User: The target is a putative pre-16S rRNA nuclease from the Bacteroidota/Chlorobiota group.

Target sequence: MVLPLALVDARPRIAAVDVGRRRIGVAVTDPLRLFARAVGTFPAPVALAELRKIHEADGIETVVVGWPLTPEGTEGEAVARTKPFISRIRKALPGVEVQVQDERFSTKRAQQALIAHGVGRKKRRKAQGQVDAAAAAVILQDWLADQGEG

Starting minibinder: DEAEERLLAAFRRFRFDDRSLDEVFRRLSRPFEFAGVLLEVFFDGLDSYRTGAADADQVAERAAEAALRFARAQGSDDAIEFIVRLIDEVADRQ

This is the structural model for those sequences.
Amino acid sequence: MVLPLALVDARPRIAAVDVGRRRIGVAVTDPLRLFARAVGTFPAPVALAELRKIHEADGIETVVVGWPLTPEGTEGEAVARTKPFISRIRKALPGVEVQVQDERFSTKRAQQALIAHGVGRKKRRKAQGQVDAAAAAVILQDWLADQGEG
Amino acid sequence: DEAEERLLAAFRRFRFDDRSLDEVFRRLSRPFEFAGVLLEVFFDGLDSYRTGAADADQVAERAAEAALRFARAQGSDDAIEFIVRLIDEVADRQ
């Protein structure tokens, strides 16, 4: 059976994660890698299960991990927290590439977008998961732009 | 390219929202196979705008690119015209 060219050109997904203190924001690309969609925010074991589910259904080529450098560009406590999660990704998704992306301003950008769309300060605090998932989407979109993808 | 410019013009007028994209999906699914792939891209564009990953111009540009690739995969110039007309008609009702 010959599939349409668009389906033949469909590519494995790129996923991204934003490692927070208690939760992991997850985002994923569409089959054409034009947009980054926020999947949600999850406790670490659930985030790994979501990544495995996406990989099983659609394939993941790369997981992009936000790299939370300090404003000075150094590795602090947030990077130290992120490193063990990278190891867990590699274990959970053998053969999938893991890359890092500077994310120093992604959370602020995501918060400002939510404000622009009418999500108030009180709702933003309750919807911290939305901010974290939005930050993962910003990280992923920035990575795509850096690759010349979209 | 004239086709890309027409699609871009249509998508720049179009406001991405859930109801409108549902209608676009219903109408694309009748004449075209794999409309779900294109609509996945469009819904991800809406999400990207809401999260700040893409601005309105980027959403329109990338949606037009996706629509062009989808239309060309159908193997008919009629597909481009159908999509332009559909998007314009839905935009007119917004």
């Amino acid at each position: 059976m010959v599939l349409p060219l668009a389906l033949v050109d469909a590519r494995p997904r790129i996923a991204a994660v934003d490692v927070g203190r208690r939760r992991i924001g997850v985002a994923v690309t569409d089959p054409l890698r034009l947009f980054a969609r926020a999947v949600g925010t999850f406790p670490a074991p659930v985030a790994l299960a979501e990544l495995r589910k996406i990989h099983e259904a659609d394939g993941i080529e790369t997981v992009v991990v936000g790299w939370p450098l300090t404003p000075e560009g150094t590795e602090g406590e947030a990077v130290a927290r992120t490193k063990p999660f990278i190891s867990r990704i590699r274990k959970a998704l053998p053969g999938v590439e893991v890359q890092v992306q500077d994310e120093r301003f992604s959370t602020k950008r995501a918060q400002q977008a939510l404000i622009a769309h009418g999500v108030g300060r009180k709702k933003r605090r309750k919807a911290q998961g939305q901010v974290d998932a939005a930050a993962a989407a910003v990280i992923l979109q920035d990575w795509l732009a850096d690759q010349g993808e979209g | 390219d004239e086709a890309e410019e027409r699609l871009l013009a249509a998508f720049r007028r179009f406001r991405f929202d859930d109801r409108s994209l549902d209608e676009v999906f219903r109408r694309l699914s009748r004449p075209f196979e794999f409309a779900g792939v294109l609509l996945e891209v469009f819904f991800d564009g809406l999400d990207s705008y809401r999260t700040g990953a893409a601005d309105a111009d980027q959403v329109a540009e990338r949606a037009a690119e996706a629509a062009l690739r989808f239309a060309r995969a159908q193997g008919s110039d009629d597909a481009i015209e159908f999509i332009v007309r559909l998007i314009d008609e839905v935009a007119d009702r917004q």

Advisor: Every structure and outcome here is a computed prediction, with no binding measurement behind it.

User: What does Gly45Arg do to the binder?

Advisor: Predicted affinity falls sharply. Gly45, in the binder's third helix, only grazes target Phe35, and with arginine there the model cannot place the binder reliably. A long, charged side chain probably has no room where the helix lies so close to the target. The starting sequence remains the working design.

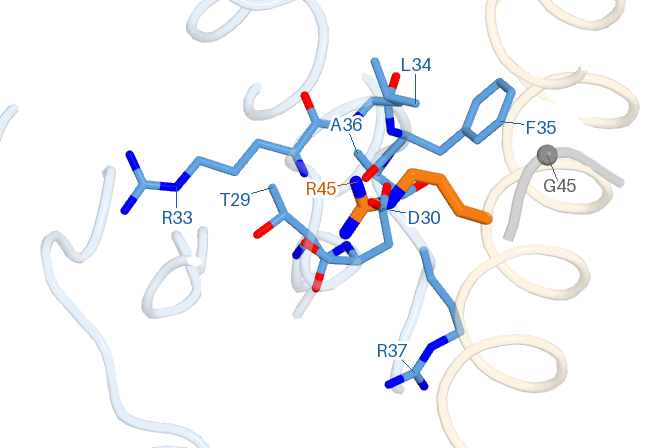
Gly45Arg overlaid on the earlier pose near target Asp30, Phe35 and Arg37, with the old side chain gray, the new one orange and target residues blue. Dashes in these pictures mark polar contacts in a single prediction; only those that persist from model to model count as bonds in the text.

User: How does Ser48Ala fare?

Advisor: This mutant ranks lower. Binder Ser48 rests against target Phe35 and hydrogen bonds to the backbone of target Ala36. Alanine lacks the hydroxyl for that bond, and no dependable binding mode emerges, which suggests that the hydroxyl helps seat this version of the binder.

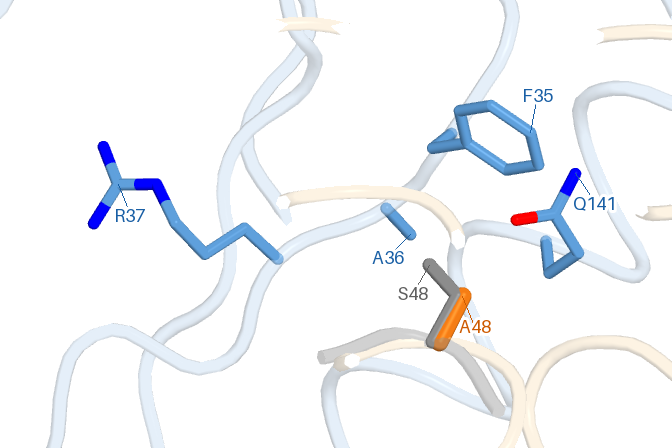
Ser48Ala beside target Phe35, Ala36 and Arg37.

User: And Val37Leu?

Advisor: Predicted affinity is about unchanged. Binder Val37 touches target Leu7, whereas the longer leucine meets Pro4. Elsewhere, binder Arg50 gains target His117, but binder Glu40 loses its salt bridge to Arg13 and its contact with Pro31, and binder Val41 parts from Asp30. The rearrangement brings no net benefit, so valine stays.

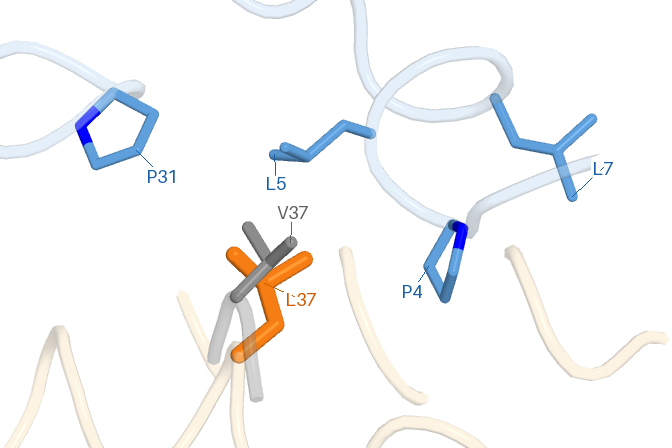
Val37Leu with target Pro4, Leu5, Leu7 and Pro31.

User: What happens with Arg50His?

Advisor: It ranks about level with the working design and is not kept. The binder's arginine just brushes target Leu114, while histidine lies against target His117. This position apparently does not depend on arginine's length or full positive charge.

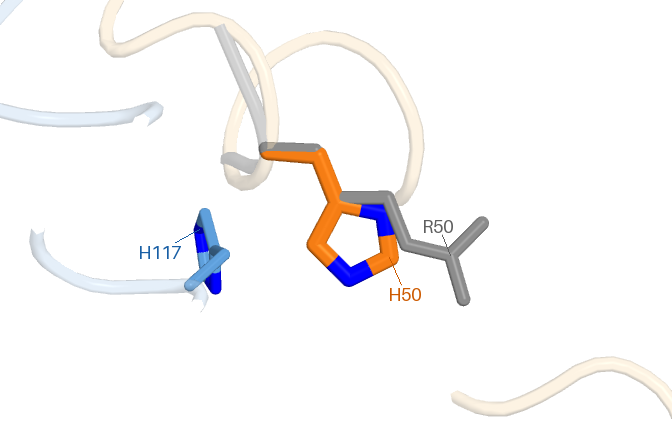
Arg50His next to target His117.

User: What about Val41Ala/Glu65Asn?

Advisor: The pair ranks far lower. Binder Val41 nestles among target Asp30, Leu32 and Phe35, while Glu65, in the binder's fourth helix, hardly reaches target Leu34. The mutant yields no trustworthy complex. Shrinking valine plausibly removes important hydrophobic packing, but neither edit appears alone, so the loss cannot be assigned to one.

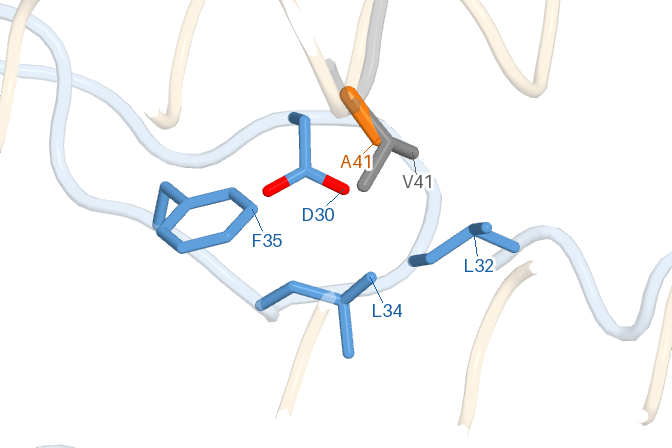
Val41Ala among target Asp30, Leu32, Leu34 and Phe35.

User: How does Ser48Ala/Gly52Ser compare with the working design?

Advisor: There is a large fall in predicted affinity. Binder position 48 again loses the hydroxyl that bonds to target Ala36, and the binder's placement becomes uncertain. Gly52 sits in a binder loop, skimming target Ala113 and Val138. Since the fall exceeds that of Ser48Ala alone, Gly52Ser seems to add harm, perhaps because the turn needs glycine's small size or backbone freedom.

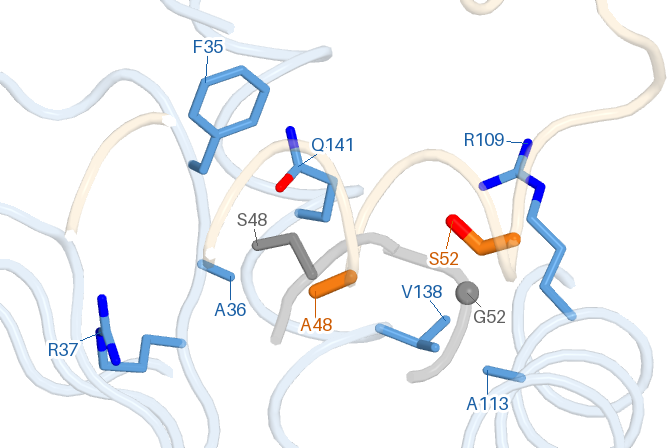
Ser48Ala/Gly52Ser near target Phe35, Ala36, Ala113 and Val138.

User: What comes of Asp55Ser/Arg85Ser?

Advisor: Predicted affinity falls. Neither Asp55, in a binder loop, nor Arg85, in its fifth helix, touches the target consistently, yet the mutant has no well-defined docking position. The contacts do not explain this result.

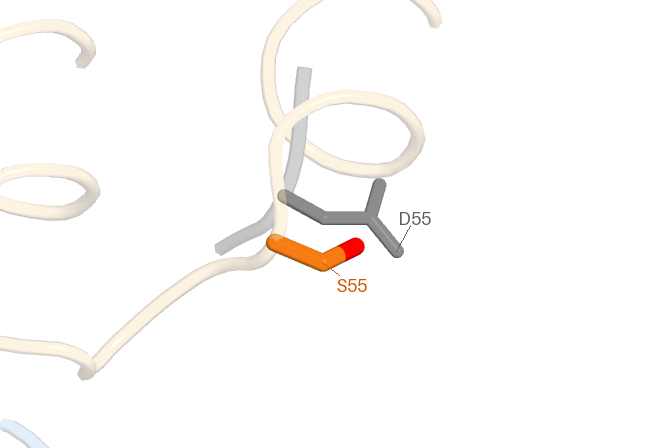
Asp55Ser, with no target residue near enough to draw.

User: And Ser48Trp?

Advisor: It ranks far below the working design. Binder Ser48 fits against target Phe35 and bonds to the Ala36 backbone, whereas tryptophan leaves the model unsure where the binder sits. Alanine also lacks the hydroxyl but costs less, so the bulky ring probably adds crowding in a tight space.

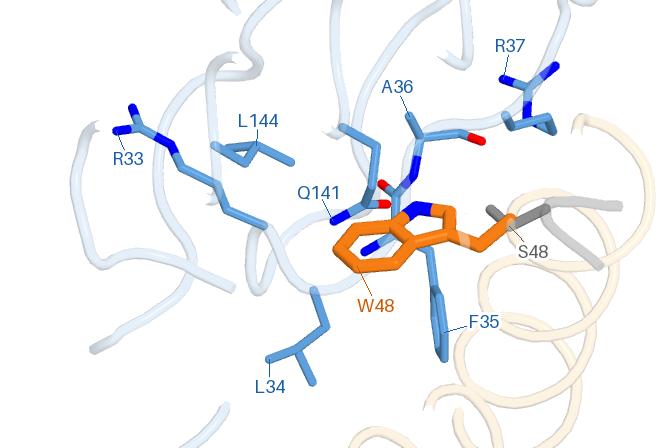
Ser48Trp superimposed on the earlier pose, near target Phe35, Ala36, Gln141 and Leu144.

User: What does Arg50Glu do?

Advisor: Predicted affinity falls steeply. Binder Arg50 has only a glancing contact with target Leu114, but reversing its charge leaves no convincing complex. Because histidine is tolerated, gaining a negative charge is a likelier cause than losing arginine, though the contacts do not show why.

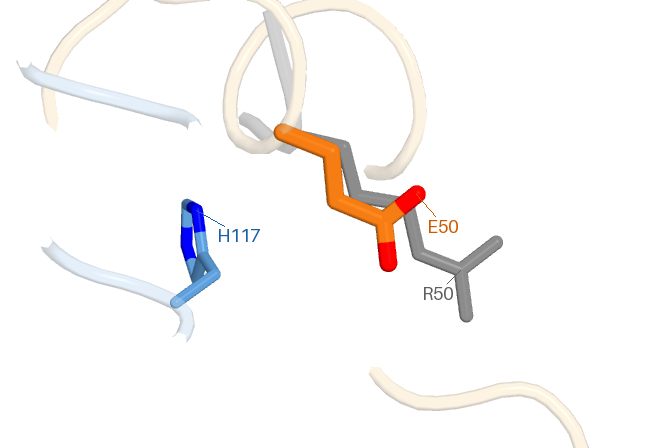
Arg50Glu alongside target His117.

User: How about Phe34Tyr?

Advisor: The ranking hardly moves, and phenylalanine stays. Either ring in this binder loop leans on target Pro4, so the added hydroxyl appears to offer little. Binder Arg50 and Arg62 pick up packing against target His117 and Gly150, respectively, without a clear benefit.

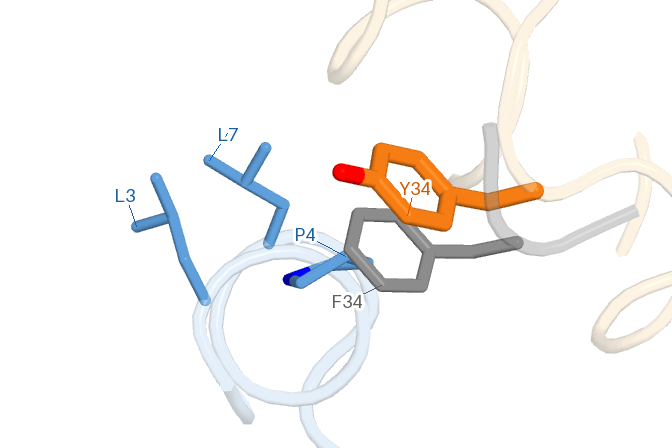
Phe34Tyr with target Leu3, Pro4 and Leu7.

User: What happens with Asp44Ala?

Advisor: Predicted affinity rises sharply, and this mutant becomes the working design. Asp44, in the binder's third helix, forms a salt bridge with target Arg37 but also lies near the negatively charged target Asp30. Alanine gives up the bridge and settles against target Phe35. Removing the repulsion and the cost of burying a charge probably outweighs the lost pairing. The hydrogen bond from binder Ser48 to target Ala36 also disappears, so it seems dispensable in this setting.

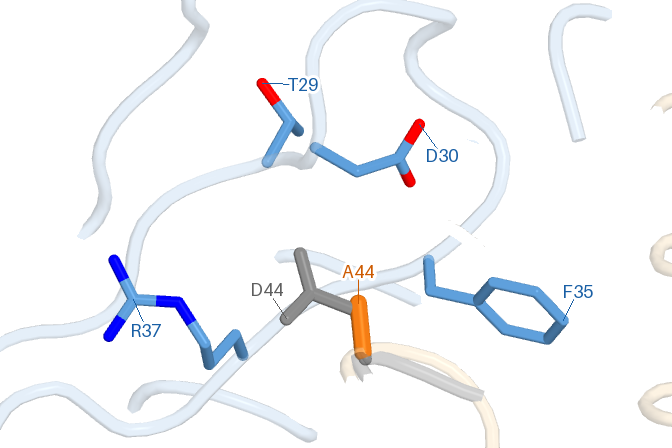
Asp44Ala among target Thr29, Asp30, Phe35 and Arg37.

User: With Ala44 in place, what does Thr51Tyr do?

Advisor: This mutant ranks lower. Binder Thr51 contacts target Ala134, and tyrosine keeps that contact while also reaching Ala38. However, binder Asp47 loses its hydrogen bond to the Ala38 backbone, and binder Ala53 loses target Ala137. The large ring seems to gain its packing by displacing its neighbours.

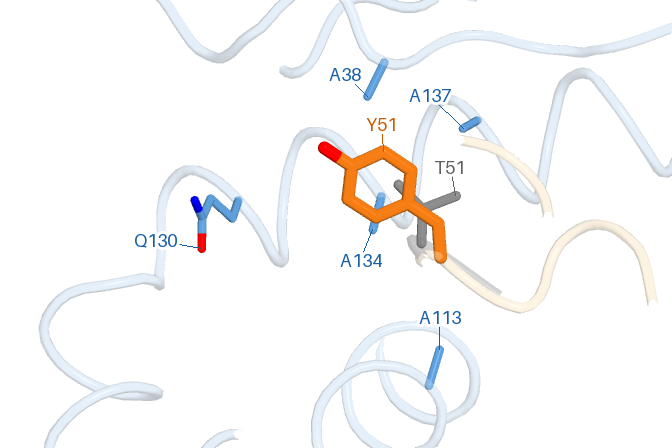
Thr51Tyr near target Ala38, Ala134 and Ala137.

User: And Asp47Tyr?

Advisor: Predicted affinity falls. Both side chains at binder position 47 lie against target Arg37, but only aspartate hydrogen bonds to the backbone of target Ala38, a likely reason for the difference. Binder Ala73 gains target Leu7, while binder Phe34 and Ala53 lose target Leu3 and Val138, respectively.

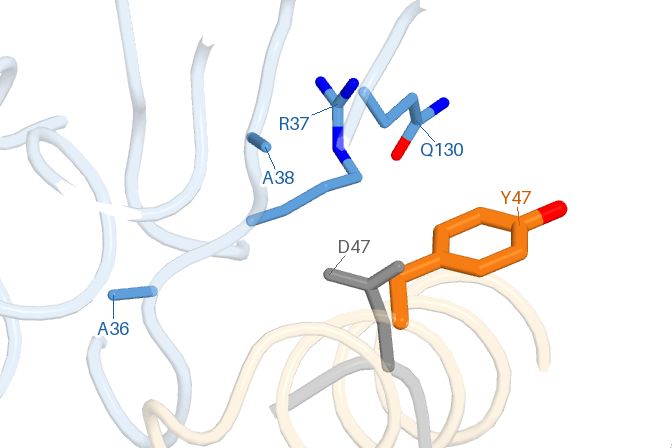
Asp47Tyr beside target Ala36, Arg37, Ala38 and Gln130.

User: How does Arg62Ile fare?

Advisor: It ranks much lower. Arg62, in the binder's fourth helix, lies across target Leu34 and Phe35 and hydrogen bonds to the backbone of target Gly150. Isoleucine preserves the packing but cannot make the bond. Binder Val41 gains target Leu34 and binder Ser48 regains its bond to Ala36, yet these do not compensate, suggesting that arginine's reach and charged tip matter.

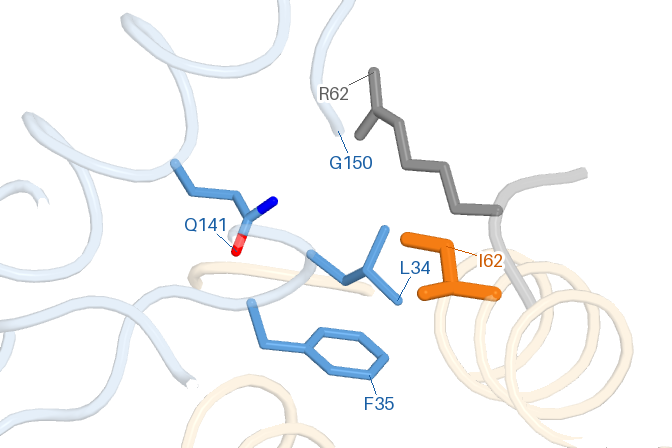
Arg62Ile with target Leu34, Phe35, Gln141 and Gly150.

User: What about Asp47Leu?

Advisor: The edit brings a large fall in predicted affinity. Leucine is branched like aspartate and still touches target Arg37, but cannot hydrogen bond to target Ala38. The fall comes despite binder Ser48 bonding to target Ala36 again and binder Ala73 meeting target Leu7. Together with the tyrosine mutant, this points to a need for a short, polar side chain here.

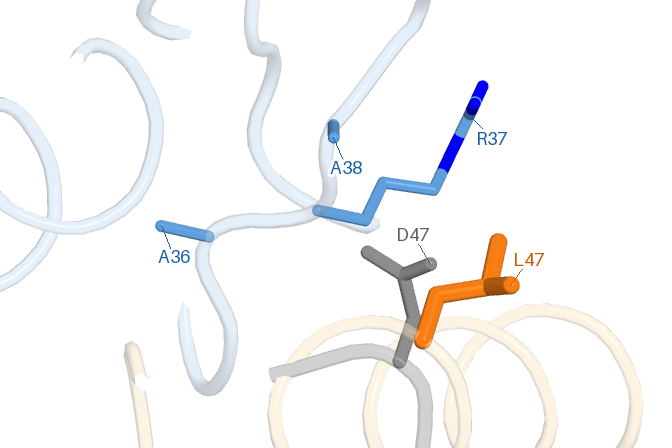
Asp47Leu next to target Ala36, Arg37 and Ala38.

User: What comes of Val59Asn?

Advisor: The mutant ranks far lower. Val59, in the binder's fourth helix, presses against target Phe35, and with asparagine no reliable arrangement of the two proteins is found. A polar amide is probably a poor substitute for valine's hydrocarbon surface beside that aromatic ring.

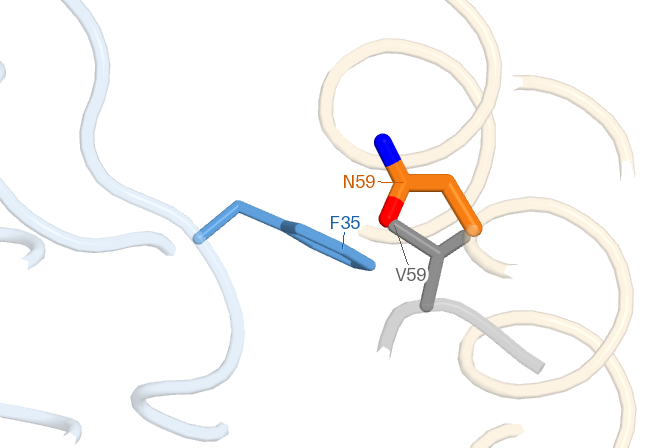
Val59Asn beside target Phe35.

User: And Phe34Asn?

Advisor: Predicted affinity holds roughly steady, and the edit is not carried forward. In the working design, binder Phe34 touches target Met1, Leu3, Pro4 and Leu7, whereas asparagine keeps only Pro4. Contacts with this end of the target apparently contribute little, perhaps because it is flexible.

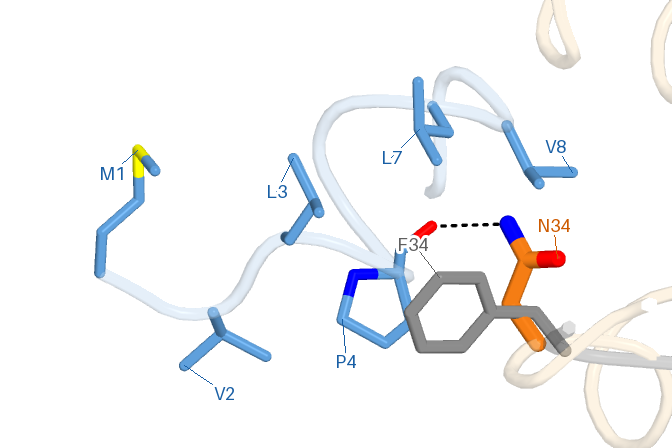
Phe34Asn near target Met1, Leu3, Pro4 and Leu7.

User: What does Asp18Ser/Asp47Ser do?

Advisor: It ranks higher, and both edits enter the working design. Position 18, in the binder's second helix, has no lasting target contact before or after. Binder Ser47 keeps aspartate's contact with target Arg37 and its hydrogen bond to the Ala38 backbone, so a negative charge seems unnecessary there. These unchanged contacts do not explain the gain, and neither edit can be credited alone.

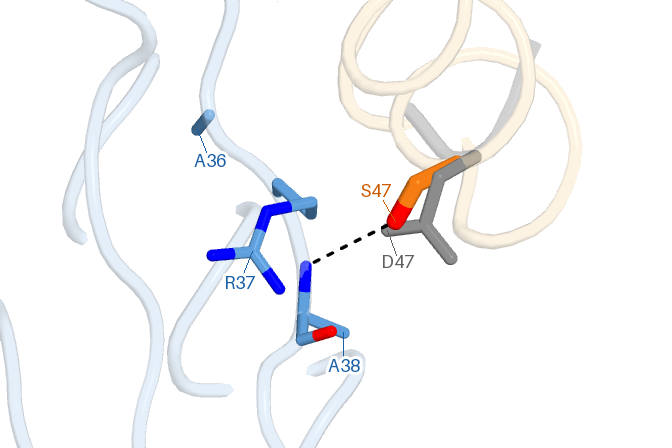
Asp47Ser with target Ala36, Arg37 and Ala38.

User: Which design ranks highest overall?

Advisor: The one carrying Asp18Ser/Asp44Ala/Asp47Ser. Its predicted affinity is far above that of the starting binder, and its interface is modelled with confidence.

Final sequence: DEAEERLLAAFRRFRFDSRSLDEVFRRLSRPFEFAGVLLEVFFAGLSSYRTGAADADQVAERAAEAALRFARAQGSDDAIEFIVRLIDEVADRQ

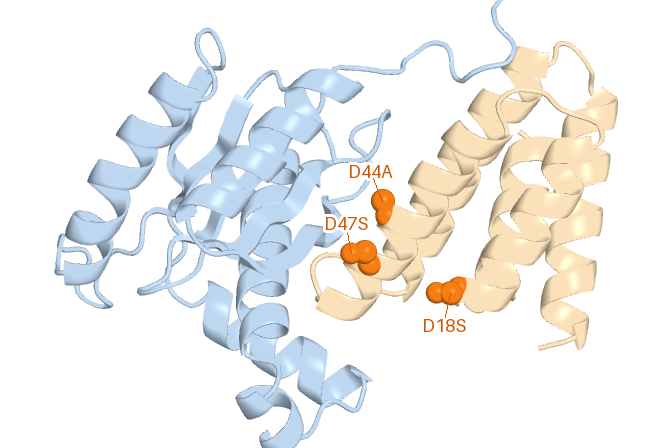
The whole final complex, with the target pale blue, the binder pale orange and side chains that differ from the start as orange spheres.

User: What does this target want from a binder?

Advisor: The predictions favor compact, largely nonpolar packing around target Phe35, supplied by binder Val41, Ala44, Ser48 and Val59, with glycine at 45 leaving room for a close approach. They also favor hydrogen bonds to the target backbone: a short, polar residue at binder position 47 for Ala38, and arginine at 62, which covers Leu34 and Phe35 while reaching Gly150.

Around that core, the binder's small Thr51 and Ala53 meet the target helix spanning Ala134 to Gln141. Binder Glu40 and Arg69 form salt bridges with target Arg13 and Asp9, though no edit tests them directly. The binder's edge is more forgiving, accepting tyrosine or asparagine at 34, leucine at 37 and histidine at 50.

On the binder, the predictions disfavor aspartate at 44 beside target Asp30, glutamate at 50, a polar amide at 59 and isoleucine at 62. Serine is preferred to alanine at 48, and bulky side chains are best kept out of positions 45, 47, 48 and 51, where the third helix lies close against the target.